# Shaping a minibinder against lytic murein transglycosylase D

A phenylalanine on one of the target's helices marked the site, part of a hydrophobic patch bordered by charged side chains. The target was membrane-bound lytic murein transglycosylase D, or possibly one domain of it, and the binder was a 66-residue miniprotein. Every structure, and every verdict on whether a change helped, hurt or preserved binding, was computed rather than measured.

Target sequence: MTTLNALTAQAESGGRDFANGRPITSPAGARFAMQVMPSTARDPGFGLRPADPSNAADMNRLGREYRATMQKRYGGDLAKMWAAYNAGPGRVDEAVKRYGERWFDAMPAETKRYVSGLMSRLGGR

Starting binder: SDGELSDEELKHYEEFAKSDPKLAKLVSKYKELKASGDGDEKEFNKYLRKIFKRLEKKYKEKEKKQ

The two are predicted to dock like this:
């Protein structure tokens, strides 16, 4: 597991699949350590293989592949990668098109906090 | 506010800045704005963007050495 995947899982779920014997699930239905939505599992796009939404390992595999796809999509720009993981590549693409280098200013507050938290952990040895 | 760095996040940046004078200057400026209470979202985001770029550069350099 790469550093970027570990950081992402930590930010999404604390790095765990279950709490009190139940899948860690967001109010919107995102599941397990990488917090993949069941709808994304069914149709992830980008040529990625669908995942079994009841299977933690398979969902987390898809989450890792999705993160790597966003990394490639944005030429290794890690802030955009994580913004797209959290808010979707459509929102990031539109912000870049409209605001250029100020794209981050247009992100939702929750996405700004998500990205800033992850970026703050990149310098770890 | 939701757009501001938490105290914990700022601690992480300060640790990284100990070995990086450019990052230290950016983090110091951010802290100055936070302490004054006068910074607006545009000003905070300006320094955040610069901090992000610096951290990304350092990450890519670490990747090359491995």
């Amino acid at each position: 597991m790469t550093t970027l995947n570990a950081l992402t899982a930590q930010a999404e779920s604390g790095g765990r699949d279950f709490a009190n014997g139940r899948p860690i699930t967001s109010p919107a239905g995102a599941r397990f350590a990488m917090q993949v939505m069941p709808s994304t599992a069914r149709d992830p796009g980008f040529g990625l293989r669908p995942a079994d939404p009841s299977n933690a390992a398979d969902m987390n595999r898809l989450g890792r592949e999705y993160r790597a796809t966003m990394q490639k999509r944005y030429g290794g720009d890690l802030a955009k990668m994580w913004a797209a993981y959290n808010a979707g590549p459509g929102r990031v693409d539109e912000a870049v098109k409209r605001y250029g280098e100020r794209w981050f200013d247009a992100m939702p507050a929750e996405t700004k906090r998500y990205v800033s938290g992850l970026m703050s952990r990149l310098g770890g040895r | 506010s939701d757009g501001e760095l938490s105290d914990e996040e700022l601690k992480h940046y300060e640790e990284f800045a100990k070995s990086d004078p450019k990052l230290a200057k950016l983090v110091s400026k951010y802290k100055e704005l936070k302490a004054s209470g006068d910074g607006d979202e545009k000003e905070f985001n300006k320094y955040l963007r610069k901090i992000f770029k610096r951290l990304e550069k350092k990450y890519k350099e670490k990747e090359k050495k491995q």

The binder's third helix laid Leu48 and Phe52 against that phenylalanine, target Phe104, and continued toward target Met119 and Leu78. Its first helix rested along target Ser116 to Gly124. Each variant changed only the binder and was compared with the current lead, initially this starting design.

## 1. Position 52

With isoleucine in place of Phe52, predicted affinity fell. The ring had nestled among target Phe104, Val115, Ser116 and Met119, whereas the variant could not be placed reliably. A smaller, branched side chain probably filled that hollow poorly.

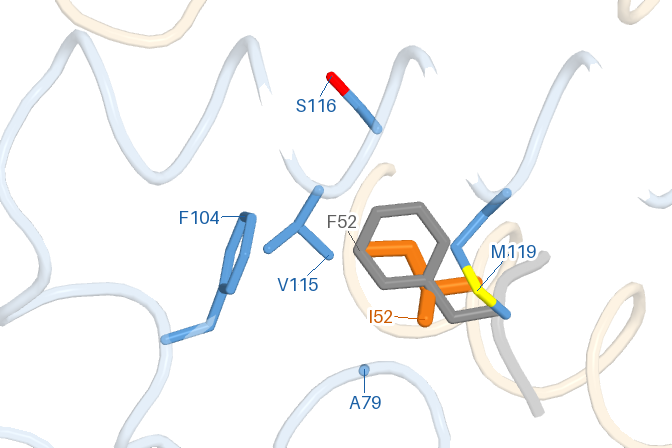
Isoleucine (orange) in place of Phe52 (gray), with target residues including Phe104, Val115 and Met119 (blue). Here and below, any dashes link polar atoms that lie close in one sampled model; the description keeps to bonds found in a majority of the models.

## 2. Positions 52 and 62

Leucine in place of Phe52, with serine in place of Lys62, was computed to be unfavorable. Lys62 had hydrogen-bonded to the backbone of target Gly124. No dependable complex emerged, and although the first variant made the missing ring a likely cause, neither change was isolated.

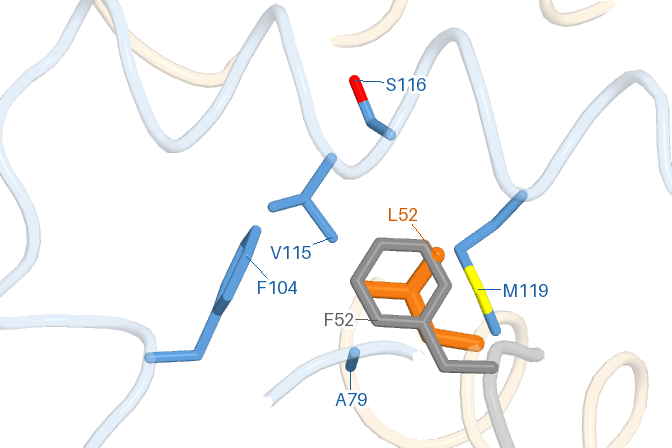
Leucine in place of Phe52, with target Phe104, Val115 and Met119.

## 3. Position 12

Serine in place of His12 left predicted affinity about the same. Histidine had leaned on target Ser120 and Arg121; serine only grazed Ser120, while binder Lys62 reached target Met1. The histidine ring seemed dispensable, but the starting design remained the current lead.

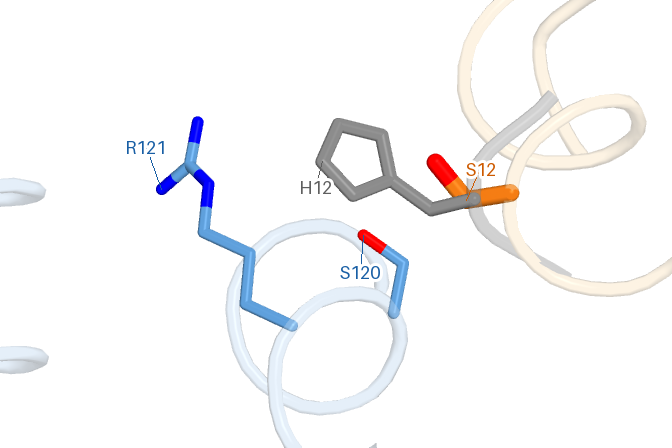
Serine in place of His12, with target Ser120 and Arg121.

## 4. Positions 49 and 56

A variant with glutamate in place of Arg49 and tryptophan in place of Glu56 was predicted to bind worse. Arg49 had formed a salt bridge with target Asp105, and Glu56 had lain against target Asp77 and Leu78. The new binding mode was uncertain; charge reversal, added bulk or both could have been responsible.

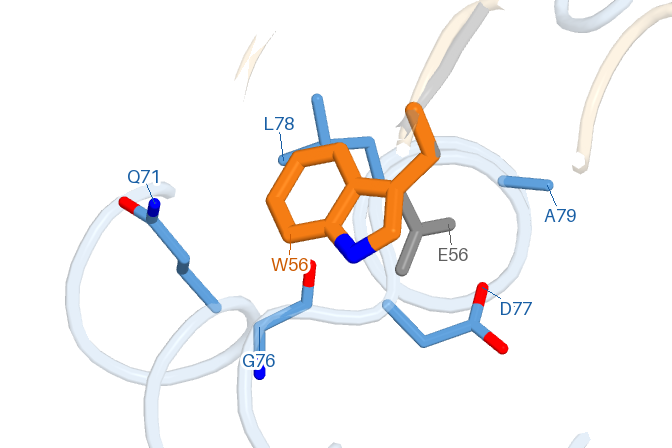
Tryptophan in place of Glu56, overlaid on the earlier pose, with target Asp77 and Leu78.

## 5. Positions 8 and 62

With tyrosine in place of Glu8 and glutamine in place of Lys62, predicted affinity fell sharply. The original residues had supplied a salt bridge to target Arg121 and a hydrogen bond to target Gly124. Without a trustworthy structure, the size of the drop went unexplained.

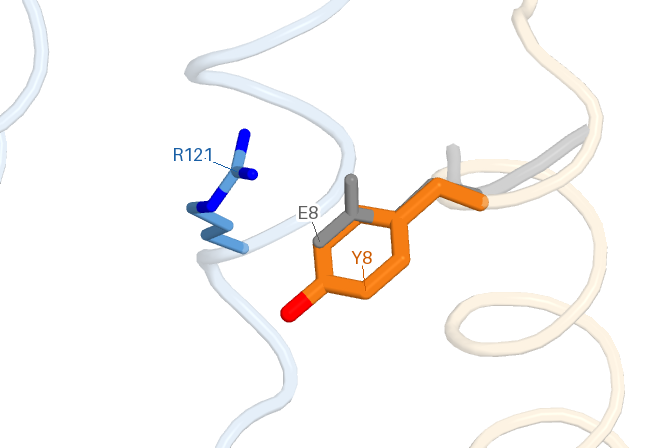
Tyrosine in place of Glu8, overlaid on the earlier pose, with target Arg121.

## 6. Positions 12 and 52

Isoleucine in place of His12, with valine in place of Phe52, was predicted to impair binding severely. Again no reliable pose was found. Valine was presumably too short to span target Phe104 and Met119 as the ring had, though the change at position 12 may have contributed.

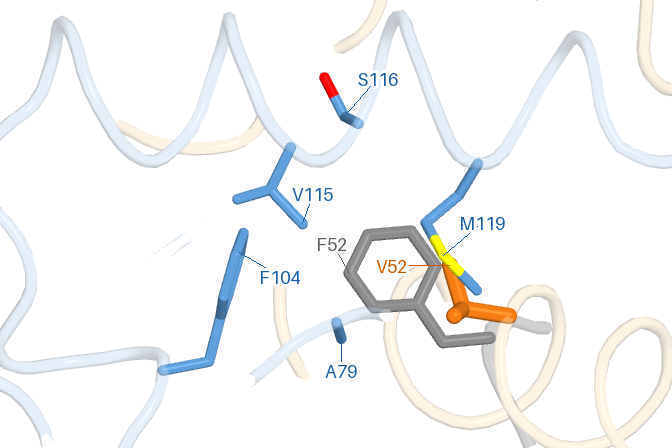
Valine in place of Phe52, overlaid on the earlier pose, with target Phe104 and Met119.

## 7. Position 56

With serine in place of Glu56, predicted affinity rose greatly. Glutamate had held its negative charge beside target Asp77 while hydrogen-bonding to the backbone of target Leu78. Serine kept that bond and probably relieved the repulsion. Binder Tyr13 and Arg49 also gained hydrogen bonds to the backbones of target Ser120 and Glu101, respectively. This variant became the current lead.

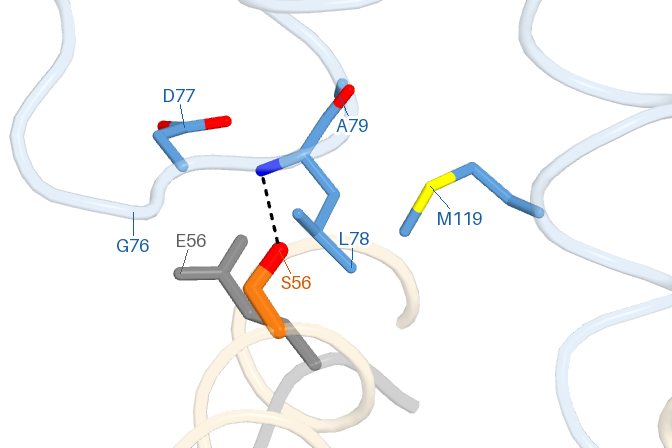
Serine in place of Glu56, with target Asp77, Leu78 and Ala79.

## 8. Position 12

Serine in place of His12, now alongside Ser56, was computed to be roughly neutral. Packing against target Ser120 and Arg121 faded, and binder Glu8 lost its salt bridge. Meanwhile, the binder's opening loop picked up contacts with target Lys112, Arg113 and Ser116, perhaps compensating. The change was not kept.

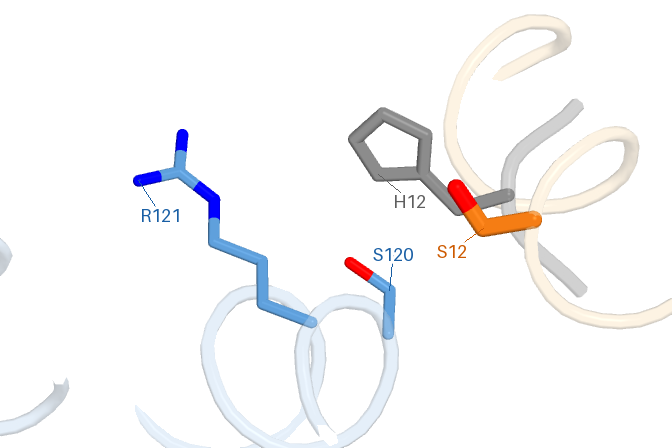
Serine in place of His12, beside target Ser120 and Arg121.

## 9. Positions 2 and 12

Glycine in place of Asp2, together with serine in place of His12, was predicted to improve binding. Asp2 had made no lasting contact in the current lead, whereas the glycine backbone hydrogen-bonded to target Arg113. Since Ser12 alone had been neutral, glycine likely made the difference, perhaps because its flexibility let the loop approach the target. Both changes were carried forward.

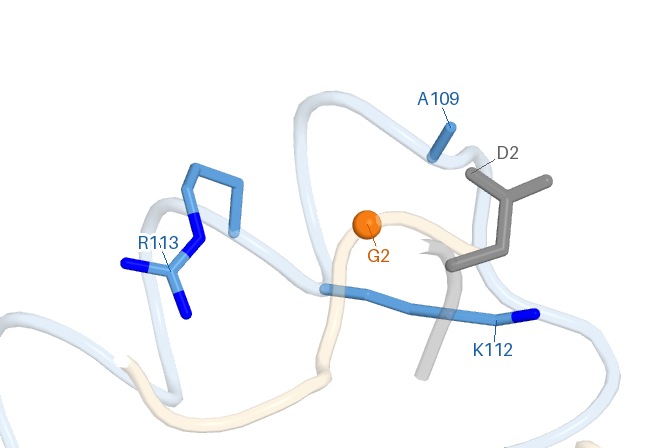
Glycine in place of Asp2, with the old binder overlaid on the new pose near target Ala109, Lys112 and Arg113.

## 10. Positions 3 and 13

With serine in place of Gly3 and phenylalanine in place of Tyr13, predicted affinity increased. Position 3 gave up a backbone hydrogen bond to target Ser116. Phe13 still lay against target Met119 and Ser120, without tyrosine's hydrogen bond, and binder Glu9 settled onto target Ser116 and Gly117. Closer packing may have outweighed the lost bonds, but neither change could be credited alone. Both entered the current lead.

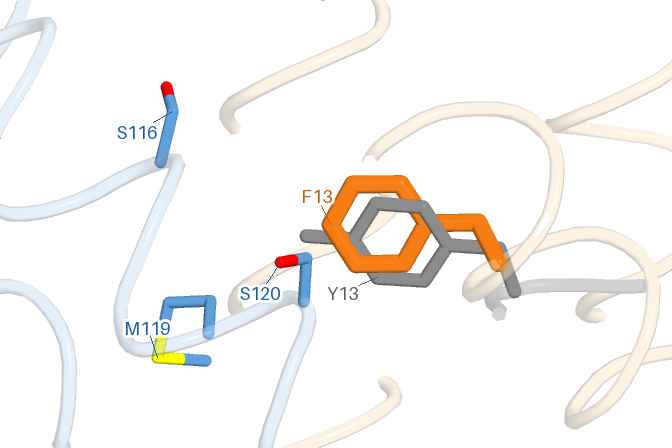
Phenylalanine in place of Tyr13, with target Ser116, Met119 and Ser120.

## 11. Positions 1 and 56

Glutamine in place of Ser1, with lysine in place of Ser56, was computed to be strongly unfavorable. The binder shifted, neither new residue held a contact, and the hydrogen bond to target Leu78 vanished. Ser1 had only brushed the target, so lysine was the likelier cause: its length may have outweighed any attraction to target Asp77.

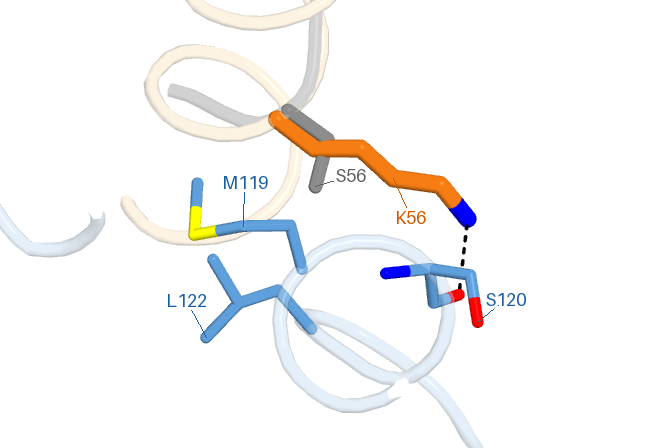
Lysine in place of Ser56, with the old binder overlaid on the new pose and target Met119, Ser120 and Leu122 drawn.

## 12. Positions 5 and 13

With phenylalanine in place of Leu5 and isoleucine in place of Phe13, predicted affinity decreased. Phe5 gained packing against target Ser116 and Ser120, but Ile13 no longer reached target Met119, and binder Glu9 lost packing. The new ring apparently did not make up for these losses.

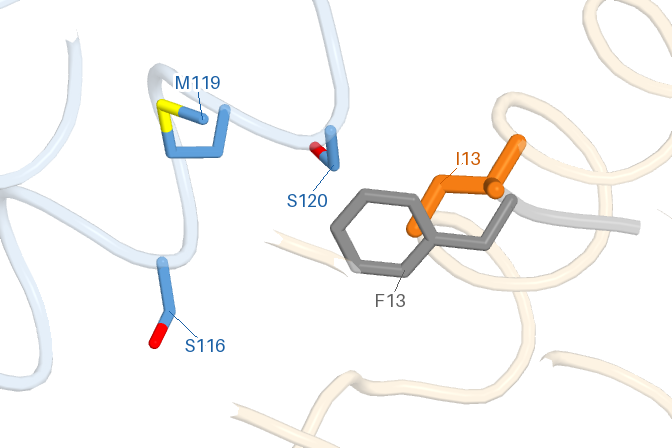
Isoleucine in place of Phe13, with target Ser116, Met119 and Ser120.

## 13. Positions 6 and 16

Threonine in place of Ser6 and methionine in place of Phe16 made little difference to predicted binding. Position 6 still skimmed target Arg113, and methionine covered target Ser120 and Gly123 as the ring had, suggesting that a flexible nonpolar chain sufficed there. Neither change was retained.

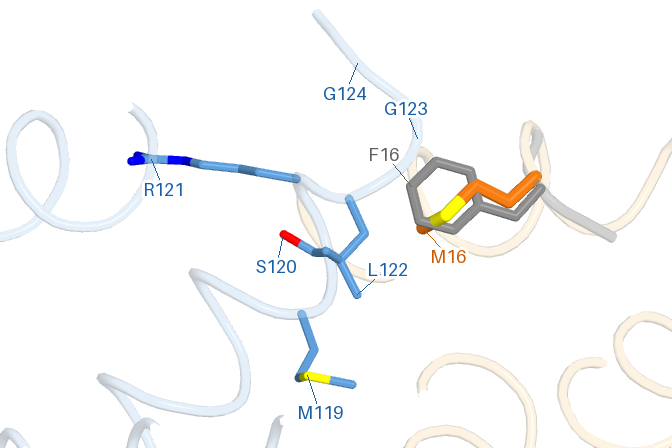
Methionine in place of Phe16, with target Met119 through Gly124.

## 14. Position 21

With glutamate in place of Pro21, predicted affinity held about steady. This position, in the binder's second helix, had no persistent target contact before or after, and the current lead stood.

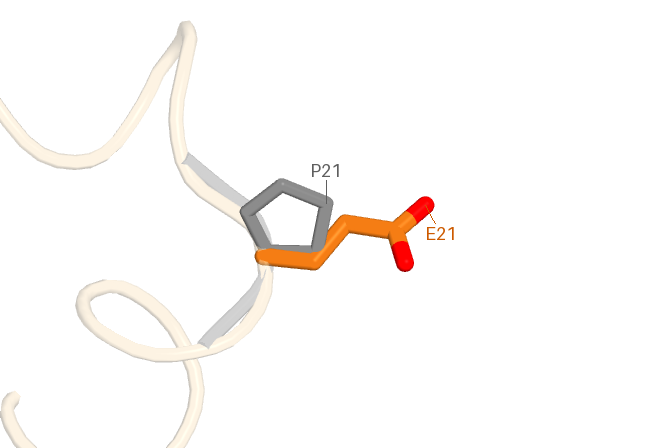
Glutamate in place of Pro21, with no target residue close enough to draw.

## 15. Positions 49 and 63

A variant carrying tyrosine in place of Arg49 and glycine in place of Glu63 was predicted to bind far worse. Arginine had paired with target Asp105, bonded to the Glu101 backbone and rested on Arg102 and Phe104. Tyrosine instead met target Asp77, Ala79 and Trp103. Losing arginine's network was a plausible cause, although glycine, replacing a residue that hardly met the target, may also have destabilized the helix.

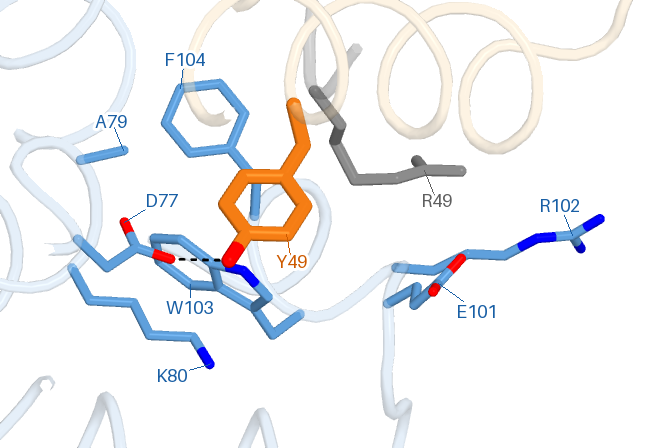
Tyrosine in place of Arg49, with target Asp77, Ala79 and Glu101 through Phe104.

## 16. Position 58

Leucine in place of Lys58 was computed to be about neutral and was set aside. Although on the third helix, neither side chain engaged the target, so the added hydrophobic surface seemingly had no partner.

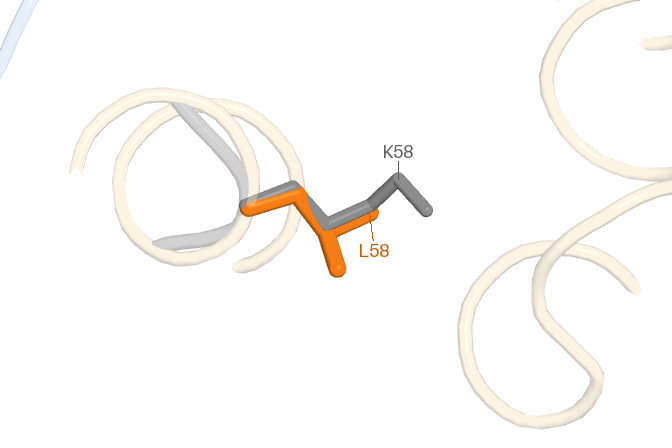
Leucine in place of Lys58, with no target residue in range.

## 17. Position 62

Leucine in place of Lys62 left predicted affinity essentially unchanged. Lysine's early bond to target Gly124 was already absent from the current lead, and leucine found no stable contact either. Lysine stayed.

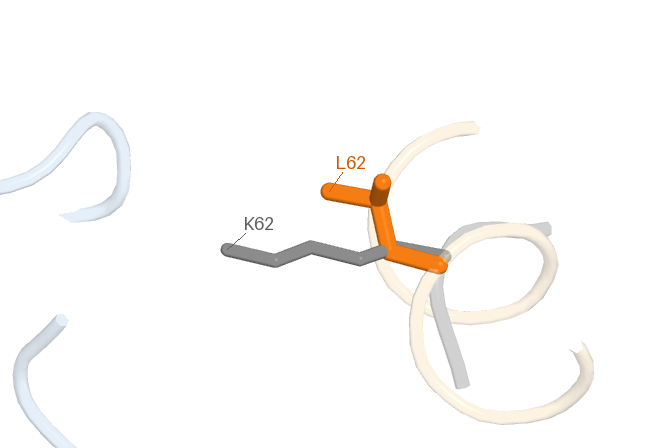
Leucine in place of Lys62, with no target residue near enough to show.

## 18. Positions 38 and 40

With lysine in place of Asp38 and threonine in place of Asp40, the variant was predicted to bind about as well. These loop positions lacked steady target contacts throughout, which probably explained why their charge mattered little. Neither change was adopted.

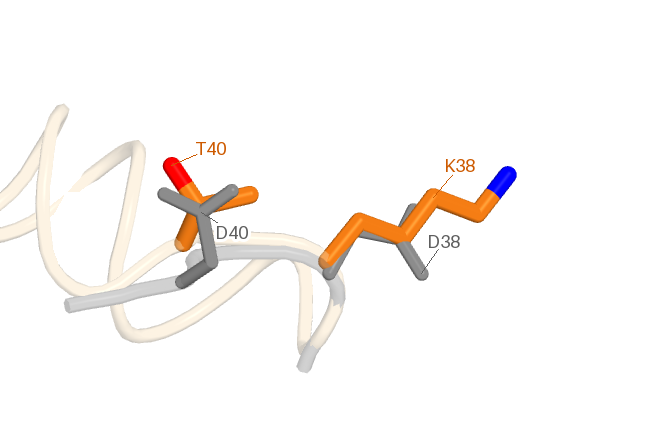
Lysine in place of Asp38 and threonine in place of Asp40, with no target residue nearby.

## The final design and what the target wanted

The best design overall was variant 10, carrying Gly2, Ser3, Ser12, Phe13 and Ser56. It was predicted to bind far better than the start, with a confidently modelled interface.

Final binder: SGSELSDEELKSFEEFAKSDPKLAKLVSKYKELKASGDGDEKEFNKYLRKIFKRLSKKYKEKEKKQ

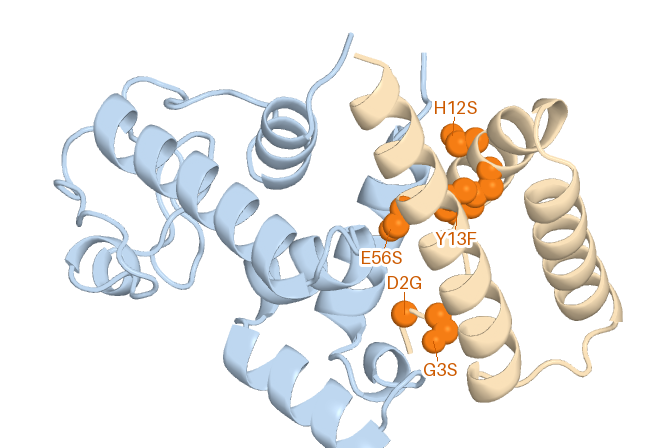
The final complex, with the target pale blue, the binder pale orange and side chains differing from the start as orange spheres.

The predictions favored an aromatic ring at binder position 52, set among target Phe104, Val115 and Met119 and flanked by binder Leu48, Leu55 and Tyr59, which were never varied. They favored a small, neutral hydrogen-bonding residue at position 56, beside target Asp77 and the Leu78 backbone. Paired changes pointed less firmly to arginine at 49 for target Asp105, phenylalanine at 13 for target Met119, and glycine at 2 for target Arg113. Position 12 tolerated serine and 16 methionine, while changes away from the interface offered little.

The choices to avoid, by these predictions, were smaller aliphatic residues at 52 and glutamate at 56, and probably also long or bulky residues at 56, isoleucine at 13 and the loss of Arg49.